# Nanobody substitutions against an archaeal ZPR1-type zinc finger protein

The surface this nanobody covers combines strands, which offer hydrophobic side chains and backbone hydrogen bonds, with helices bearing charged residues. It belongs to an archaeal zinc finger ZPR1-type domain-containing protein. All structures and binding effects described here are computed, and none is measured in a laboratory.

Target sequence: MKERCPICGAESELEFLPYEIPHFGEALFFTAVCPLCGFRSADLMLLAGEGESGERSGRGRRCEFEISSVRDLNARVVRSSFGRIEIPELGVSVEPRRGEAFISTVEGVLKRVEKVVKMLSRNARNEEKKRAEAVLKRLEKIKSGEGEEKVTLIIDDPTGNSAIIGVS

Starting nanobody: QLQLVESGGGLVQAGGSMRLSCAASGTSFPPLMGWHRQAPGKQRELVAKIDLGIPSYDDSVKGRFTISRDNTKNTVYLQMNSLKVEDTAVYYCAASLESFGEFDYWGQGTQVTVSS

Predicted complex (target, then binder):
């Protein structure tokens, strides 16, 4: 299967990668790497729960996970390219974007949020820059286990192909 | 926190074989793991990676090196065959918590020395 690179227009081969997510089930990744410019895209579909219960989980899926300790950072995150990432307590979100599906951990998602906040702060002025820096400091404390702040990670995915899988 | 511990390095004759191991702890499943190496006076370079079970290799080691992974032990291996003197380097295990991500976690490195 072929598609065109959104960056340079070169033809890319779309690959299908079945993947077993430990303690959850199967996912199917659709990936492409542009042979000319190296642009990488990935989308995914959850096959776990695809039976009657998975199909009947309905439209619009909202995954909420409280991050209250460093142990929670090891929880697994599956995010389709339609999943909007939110941390309401910090006032941050990451919009869905074509080709940005992934499997990660809560810690990995926090690092992704940090990158977005850092990028936004480069062009921010005074008050906005201070708010971004405060968010980055709070994120660092959450990742390190310093302090007692608790936040909620939300993935709002209308396709139902996202999940947050707790650790025990 | 994700921690990476390499083992298996040492001295080997040219033409010989060696297997490196890297155990990941602190998380049960980093989806992307790989090996980089750094020879004296050179920049660190990617040797092999395995992402969601799919291996890829630098051209200089294709056919000689094999990366593999044991998900039950959260361990990645680099089998190095037909070793050459130019394979001499410090080999670093690396990982990403995120599929298709950048390598953000690194081991301390293990020396591989190939003698003629």
């Amino acid at each position: 299967m072929k598609e065109r690179c959104p960056i340079c227009g070169a033809e890319s081969e779309l690959e299908f990668l079945p993947y077993e997510i430990p303690h959850f089930g199967e996912a199917l990744f659709f990936t492409a790497v542009c042979p000319l410019c190296g642009f990488r895209s990935a989308d995914l579909m959850l096959l776990a729960g695809e039976g009657e219960s998975g199909e009947r989980s309905g439209r619009g899926r909202r995954c909420e996970f409280e991050i209250s300790s460093v142990r929670d950072l090891n929880a697994r995150v599956v995010r389709s390219s339609f999943g909007r990432i939110e941390i309401p307590e910090l006032g941050v979100s990451v919009e869905p974007r074509r080709g940005e599906a992934f499997i990660s951990t809560v810690e990995g998602v926090l690092k992704r949020v940090e990158k977005v906040v850092k990028m936004l702060s480069r062009n921010a002025r005074n008050e906005e820059k201070k708010r971004a820096e405060a968010v980055l400091k709070r994120l660092e404390k959450i990742k390190s286990g310093e302090g007692e702040e608790k936040v909620t990670l939300i993935i709002d995915d209308p396709t139902g192909n996202s999940a947050i899988i707790g650790v025990s | 926190q994700l921690q990476l511990v390499e083992s298996g390095g040492g001295l080997v004759q040219a033409g010989g074989s060696m297997r490196l191991s890297c155990a990941a702890s602190g998380t049960s499943f980093p989806p992307l793991m790989g090996w980089h190496r750094q020879a004296p006076g050179k920049q660190r370079e990617l040797v092999a990676k395995i992402d969601l079970g799919i291996p890829s290799y630098d051209d200089s080691v294709k056919g000689r090196f094999t990366i593999s992974r044991d998900n039950t032990k959260n361990t990645v291996y680099l089998q190095m065959n037909s070793l050459k003197v130019e394979d001499t380097a410090v080999y670093y295990c690396a990982a990403s918590l995120e599929s298709f991500g950048e390598f953000d976690y690194w081991g301390q490195g293990t020396q591989v020395t190939v003698s003629s």

Numbering runs sequentially along each chain, without an antibody numbering scheme. Each variant is made from, and compared with, the current lead, which is initially the starting nanobody.

## Variant 1: E98->D + S99->A

In CDR3, E98 lies against target F102 and S104 and forms a salt bridge with R112, while S99 hydrogen-bonds to the backbone of target I103. What does trimming both side chains do?

Prediction: Computed binding goes down. D98 keeps the salt bridge and hydrogen-bonds to target S104, but A99 retains only the backbone-to-backbone bond. Binder E102 and Y105 also lose polar contacts, so the cost may lie beyond the substituted positions.

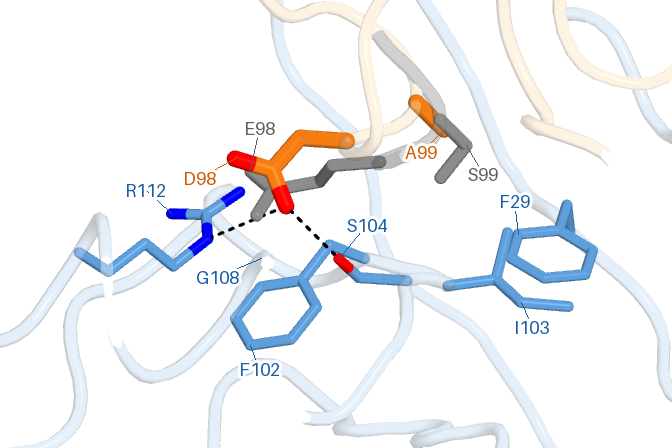
E98->D + S99->A near target I103, S104 and R112, with old side chains gray, new ones orange and target residues blue. In every panel, a dashed line is a polar contact in that particular model; some don't hold up in repeat predictions, and the text doesn't count them.

## Variant 2: G26->F + D104->Y

G26 in CDR1 grazes target N74, and D104 in CDR3 forms a salt bridge with target K111. How do two aromatic rings fare?

Prediction: The variant comes out behind. F26 gains no real contact, and Y104 rests on target K111 without pairing with its charge, a plausible source of the loss.

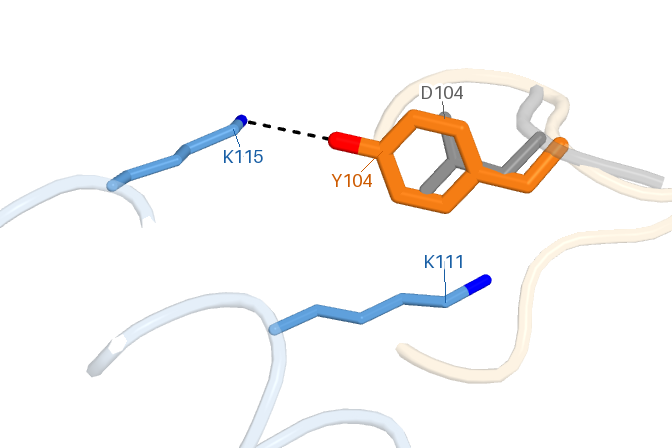
D104->Y beside target K111 and K115.

## Variant 3: S28->Y + L97->R

S28 in CDR1 hardly reaches target R76. L97 in CDR3 sits against target E107 and G108 and makes a backbone hydrogen bond to S104. What if both grow larger?

Prediction: The pair is expected to be harmful. Y28 meets target R76 and T105, and R97 forms a salt bridge with target E107. However, the binder shifts and position 97 loses its backbone bond, which may outweigh those gains.

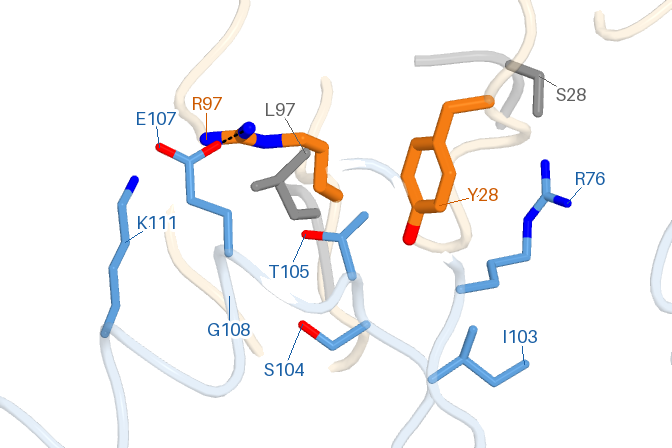
S28->Y + L97->R among target R76, S104, T105 and E107.

## Variant 4: P31->L + S99->A

P31 in CDR1 only brushes target I103, which binder S99 holds through both backbone and hydroxyl. What do leucine and alanine bring?

Prediction: Computed binding goes up, making this the current lead. In a shifted pose, L31 nestles against target R76, I103, S104 and T105, while A99 keeps its backbone bond and packs against I103. Binder T27 and S28 gain hydrogen bonds too. Leucine probably fills space that proline leaves open, though this variant cannot separate the two substitutions.

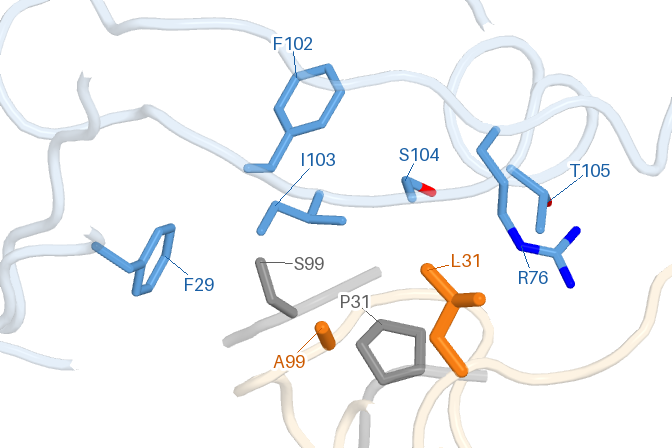
P31->L + S99->A with target R76, I103, S104 and T105.

## Variant 5: S28->D + I54->Y

Binder S28 now hydrogen-bonds to target T105 and E107, and I54 in CDR2 touches target Y19. What follows from adding an acid and a ring?

Prediction: This variant falls behind the current lead. Y54 reaches target L17 and the P18 backbone, but D28 gives up serine's bonds and merely skims target N74. Repulsion from target E107 may unsettle CDR1.

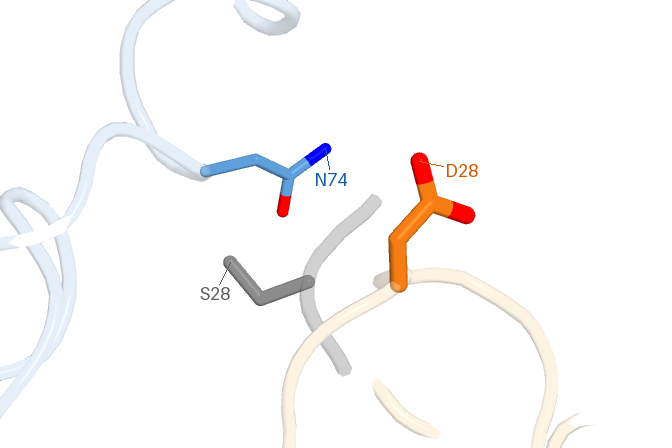
S28->D near target N74, with the old binder laid onto the new pose.

## Variant 6: E98->D + A99->F

Binder E98 pairs with target R112, and binder A99 lies against target I103, bonded backbone to backbone. What happens when one shrinks and the other grows?

Prediction: The combination is expected to be very damaging, and no reliable pose emerges. There are no contacts to interpret, but phenylalanine may be too bulky where the backbones meet.

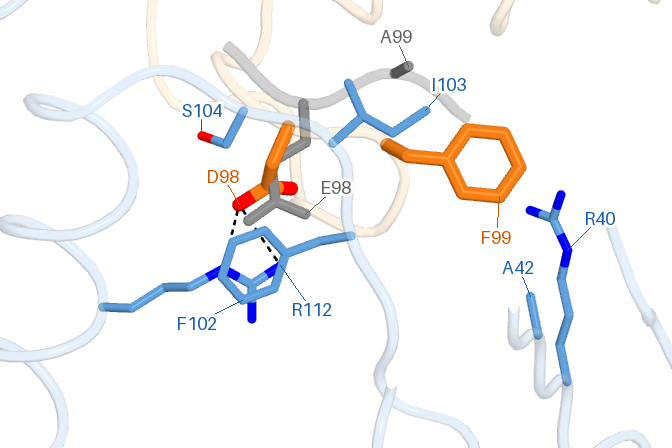
E98->D + A99->F with target F102, I103, S104 and R112.

## Variant 7: S28->R + E98->T

Binder S28 bonds to target T105 and E107, while binder E98 contacts target S104 and R112. How does a more positive binder do?

Prediction: Computed binding drops sharply. R28 forms a salt bridge with target E107 and T98 bonds to target S104, but serine's hydrogen bonds and the bridge to R112 disappear. The new contacts seem poor compensation.

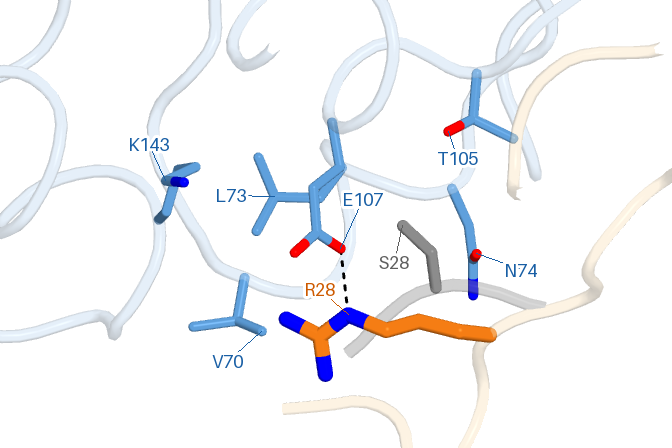
S28->R near target N74, T105 and E107.

## Variant 8: L97->I + A99->T

Binder L97 and A99 make backbone hydrogen bonds to target S104 and I103, respectively. What is the effect of side chains that branch next to the backbone?

Prediction: The variant comes out far behind. T99 adds a hydrogen bond to target I103, but the pose moves, I97 is left with glancing contacts, and CDR1 loses bonds. Such branching may distort this closely fitted stretch of CDR3.

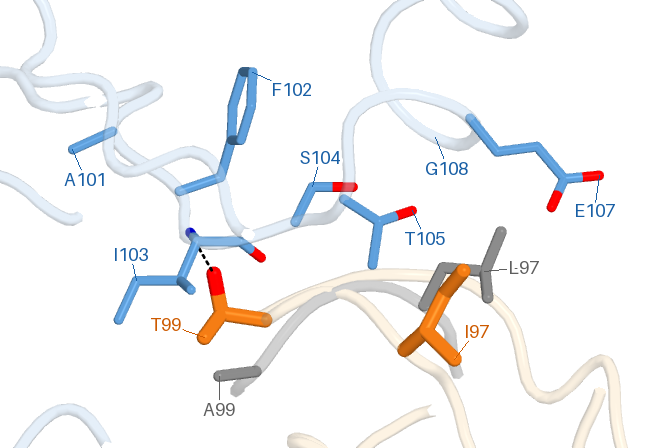
L97->I + A99->T alongside target I103, S104, E107 and G108.

## Variant 9: S28->L + E98->I

Binder S28 supplies hydrogen bonds to target T105 and E107, and binder E98 supplies the charge opposite target R112. What if both become hydrophobic?

Prediction: Computed binding falls steeply, and the binder cannot be placed with confidence. Neither new side chain can make those polar interactions, a likely explanation that no modelled contacts can confirm.

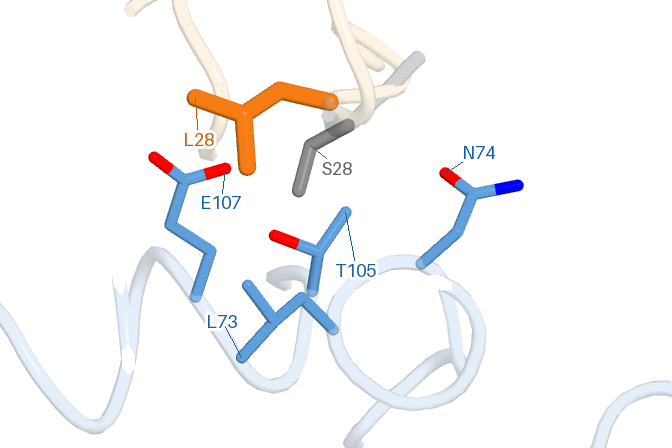
S28->L laid onto the earlier design's pose, near target L73, N74, T105 and E107.

## Variant 10: F29->D + E98->D

Binder F29 in CDR1 leans on target N74 and bonds to it through the backbone. Binder E98 still pairs with target R112. How do two aspartates compare?

Prediction: The pair is expected to be advantageous and enters the current lead. D29 adds a hydrogen bond to target N74, and D98 adds one to target S104 while keeping its salt bridge. Either may help, although E98->D also appears in variants that fall behind, so it is no assured gain.

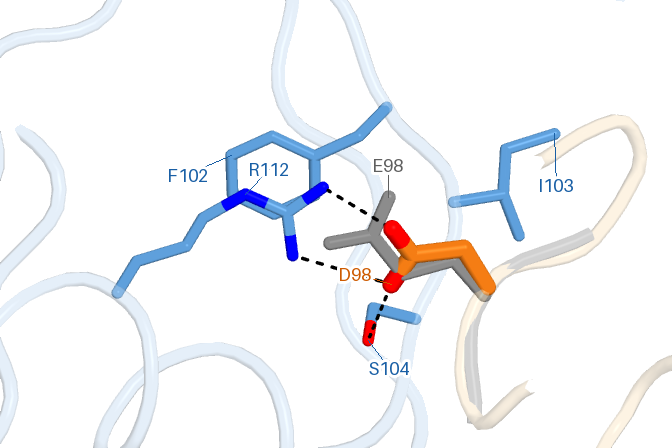
E98->D beside target S104 and R112.

## Variant 11: L31->P + L97->M

Binder L31 covers target I103, S104 and T105, and binder L97 covers target E107 and G108. What comes of replacing both leucines?

Prediction: The result trails the current lead by a wide margin. P31 makes only faint contact, and M97 keeps the backbone bond to target S104 but leaves E107. Lost packing at either position could be responsible.

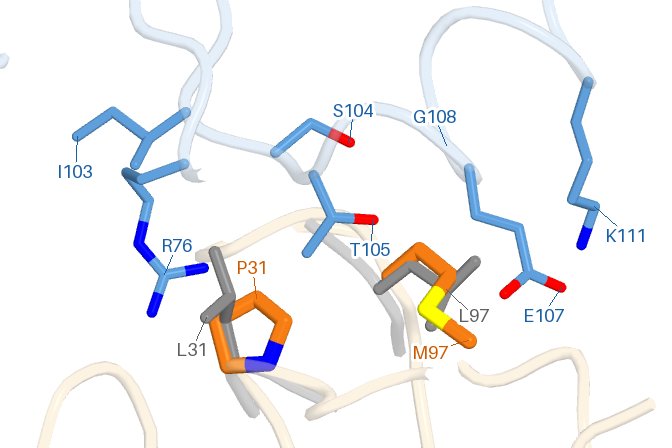
L31->P + L97->M among target R76, I103, T105, E107 and G108.

## Variant 12: T27->H + P30->F

In CDR1, T27 hydrogen-bonds to target E107, while P30 has no lasting contact. What do aromatic side chains do here?

Prediction: The variant comes out ahead and becomes the current lead. H27 settles against target V70 and L73, binder D29 gains a salt bridge with target R76, and framework L2 meets target E107. The histidine ring plausibly suits this hydrophobic helical patch. F30 has no steady contact, so any contribution from it is probably indirect.

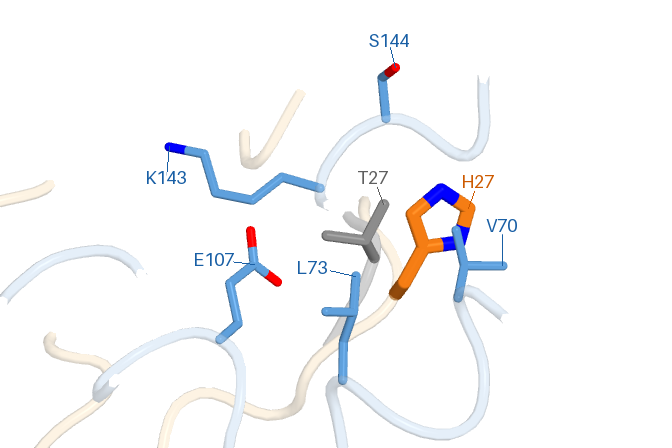
T27->H near target V70, L73 and E107.

## Variant 13: H27->W + L52->F

Binder H27 rests on target V70 and L73, and L52 in CDR2 on target Y19. Does extra bulk change anything?

Prediction: It is expected to be harmless but brings no clear gain, so the current lead stays. W27 touches the same residues, and F52 adds target I21 and I103. The contacts do not explain why wider packing leaves the outcome level.

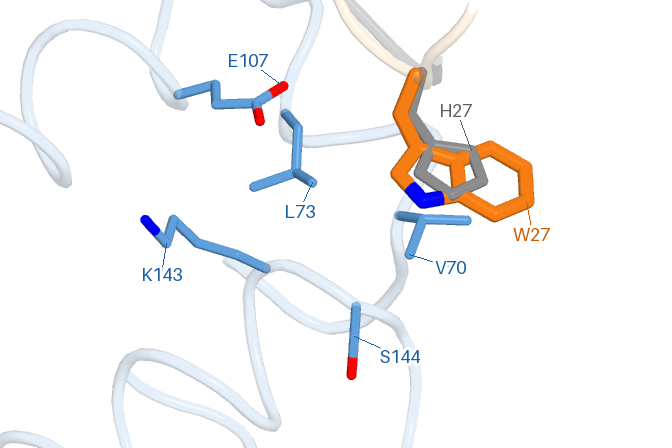
H27->W near target V70, L73 and K143.

## Variant 14: D29->L + D104->L

Binder D29 bonds to target N74 and pairs with R76, while binder D104 pairs with target K111. What happens without these two charges?

Prediction: Computed binding holds about level, so the substitutions are tolerated but not carried forward. L29 keeps the backbone bond to target N74 and packs against N74 and T105, while L104 loses steady contact. New packing, including binder L97 against target K111, may offset the missing salt bridges.

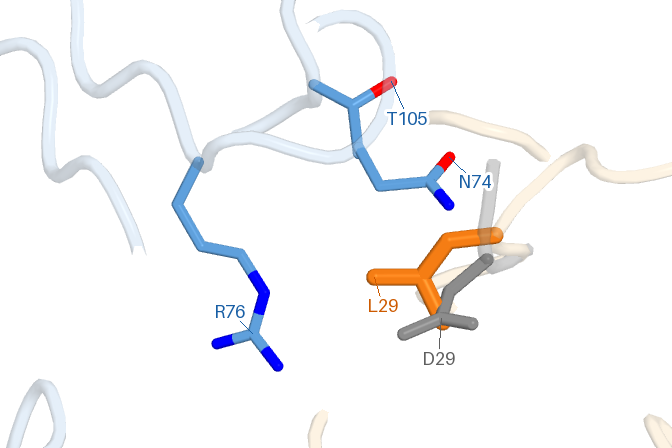
D29->L with target N74, R76 and T105.

## Variant 15: H27->T + L31->P

Binder H27 contacts target V70 and L73, and binder L31 spans target R76 and I103 through T105. What does restoring the starting residues do?

Prediction: The reversal is expected to be strongly harmful. T27 makes only a backbone bond to target N74, and P31 touches only target T105. CDR1 probably suffers from thinner packing on both helix and strand.

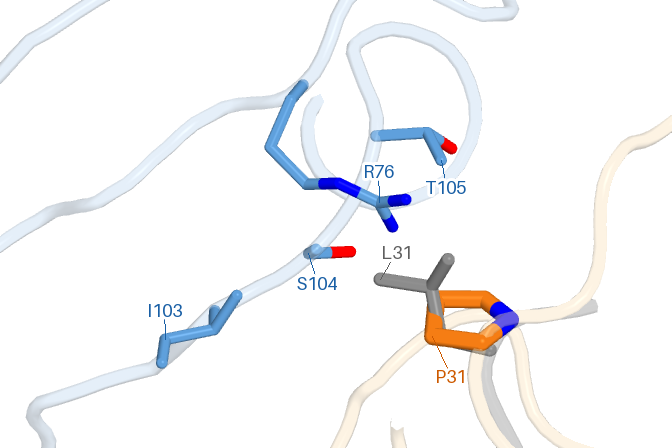
L31->P beside target R76, I103, S104 and T105.

## The final design and what the target favors

Variant 12 is the overall best, far ahead of the start in the prediction and with a confidently modelled interface. It carries T27->H + F29->D + P30->F + P31->L + E98->D + S99->A.

Final sequence: QLQLVESGGGLVQAGGSMRLSCAASGHSDFLLMGWHRQAPGKQRELVAKIDLGIPSYDDSVKGRFTISRDNTKNTVYLQMNSLKVEDTAVYYCAASLDAFGEFDYWGQGTQVTVSS

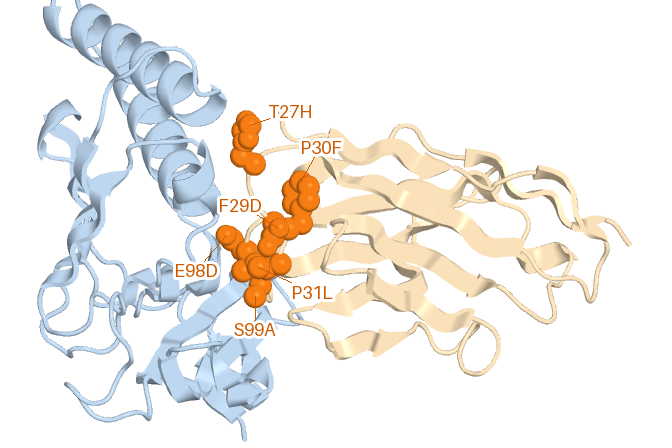
The final complex, with the target pale blue, the binder pale orange and side chains that differ from the start as orange spheres.

The predictions favor a binder that grips target I103 through T105 with both CDR1 and CDR3. Because substitutions come in pairs, preferences at single positions are inferences.

In CDR1, they favor leucine at 31, a ring at 27 against target V70 and L73, and a small hydrogen-bonding serine at 28. Position 29 accepts aspartate or leucine, both keeping the backbone bond to target N74. In CDR3, they favor leucine at 97, an acid at 98 facing target R112, and a small residue at 99. Binder L52 and F100 add hydrophobic cover over target Y19, L17 and F29.

The predictions argue against proline at binder position 31, bulk or charge at 28, loss of the acid at 98, replacing leucine at 97, and large or branched residues at 99. A new salt bridge is not expected to rescue a variant that disrupts the existing hydrogen bonds and close packing.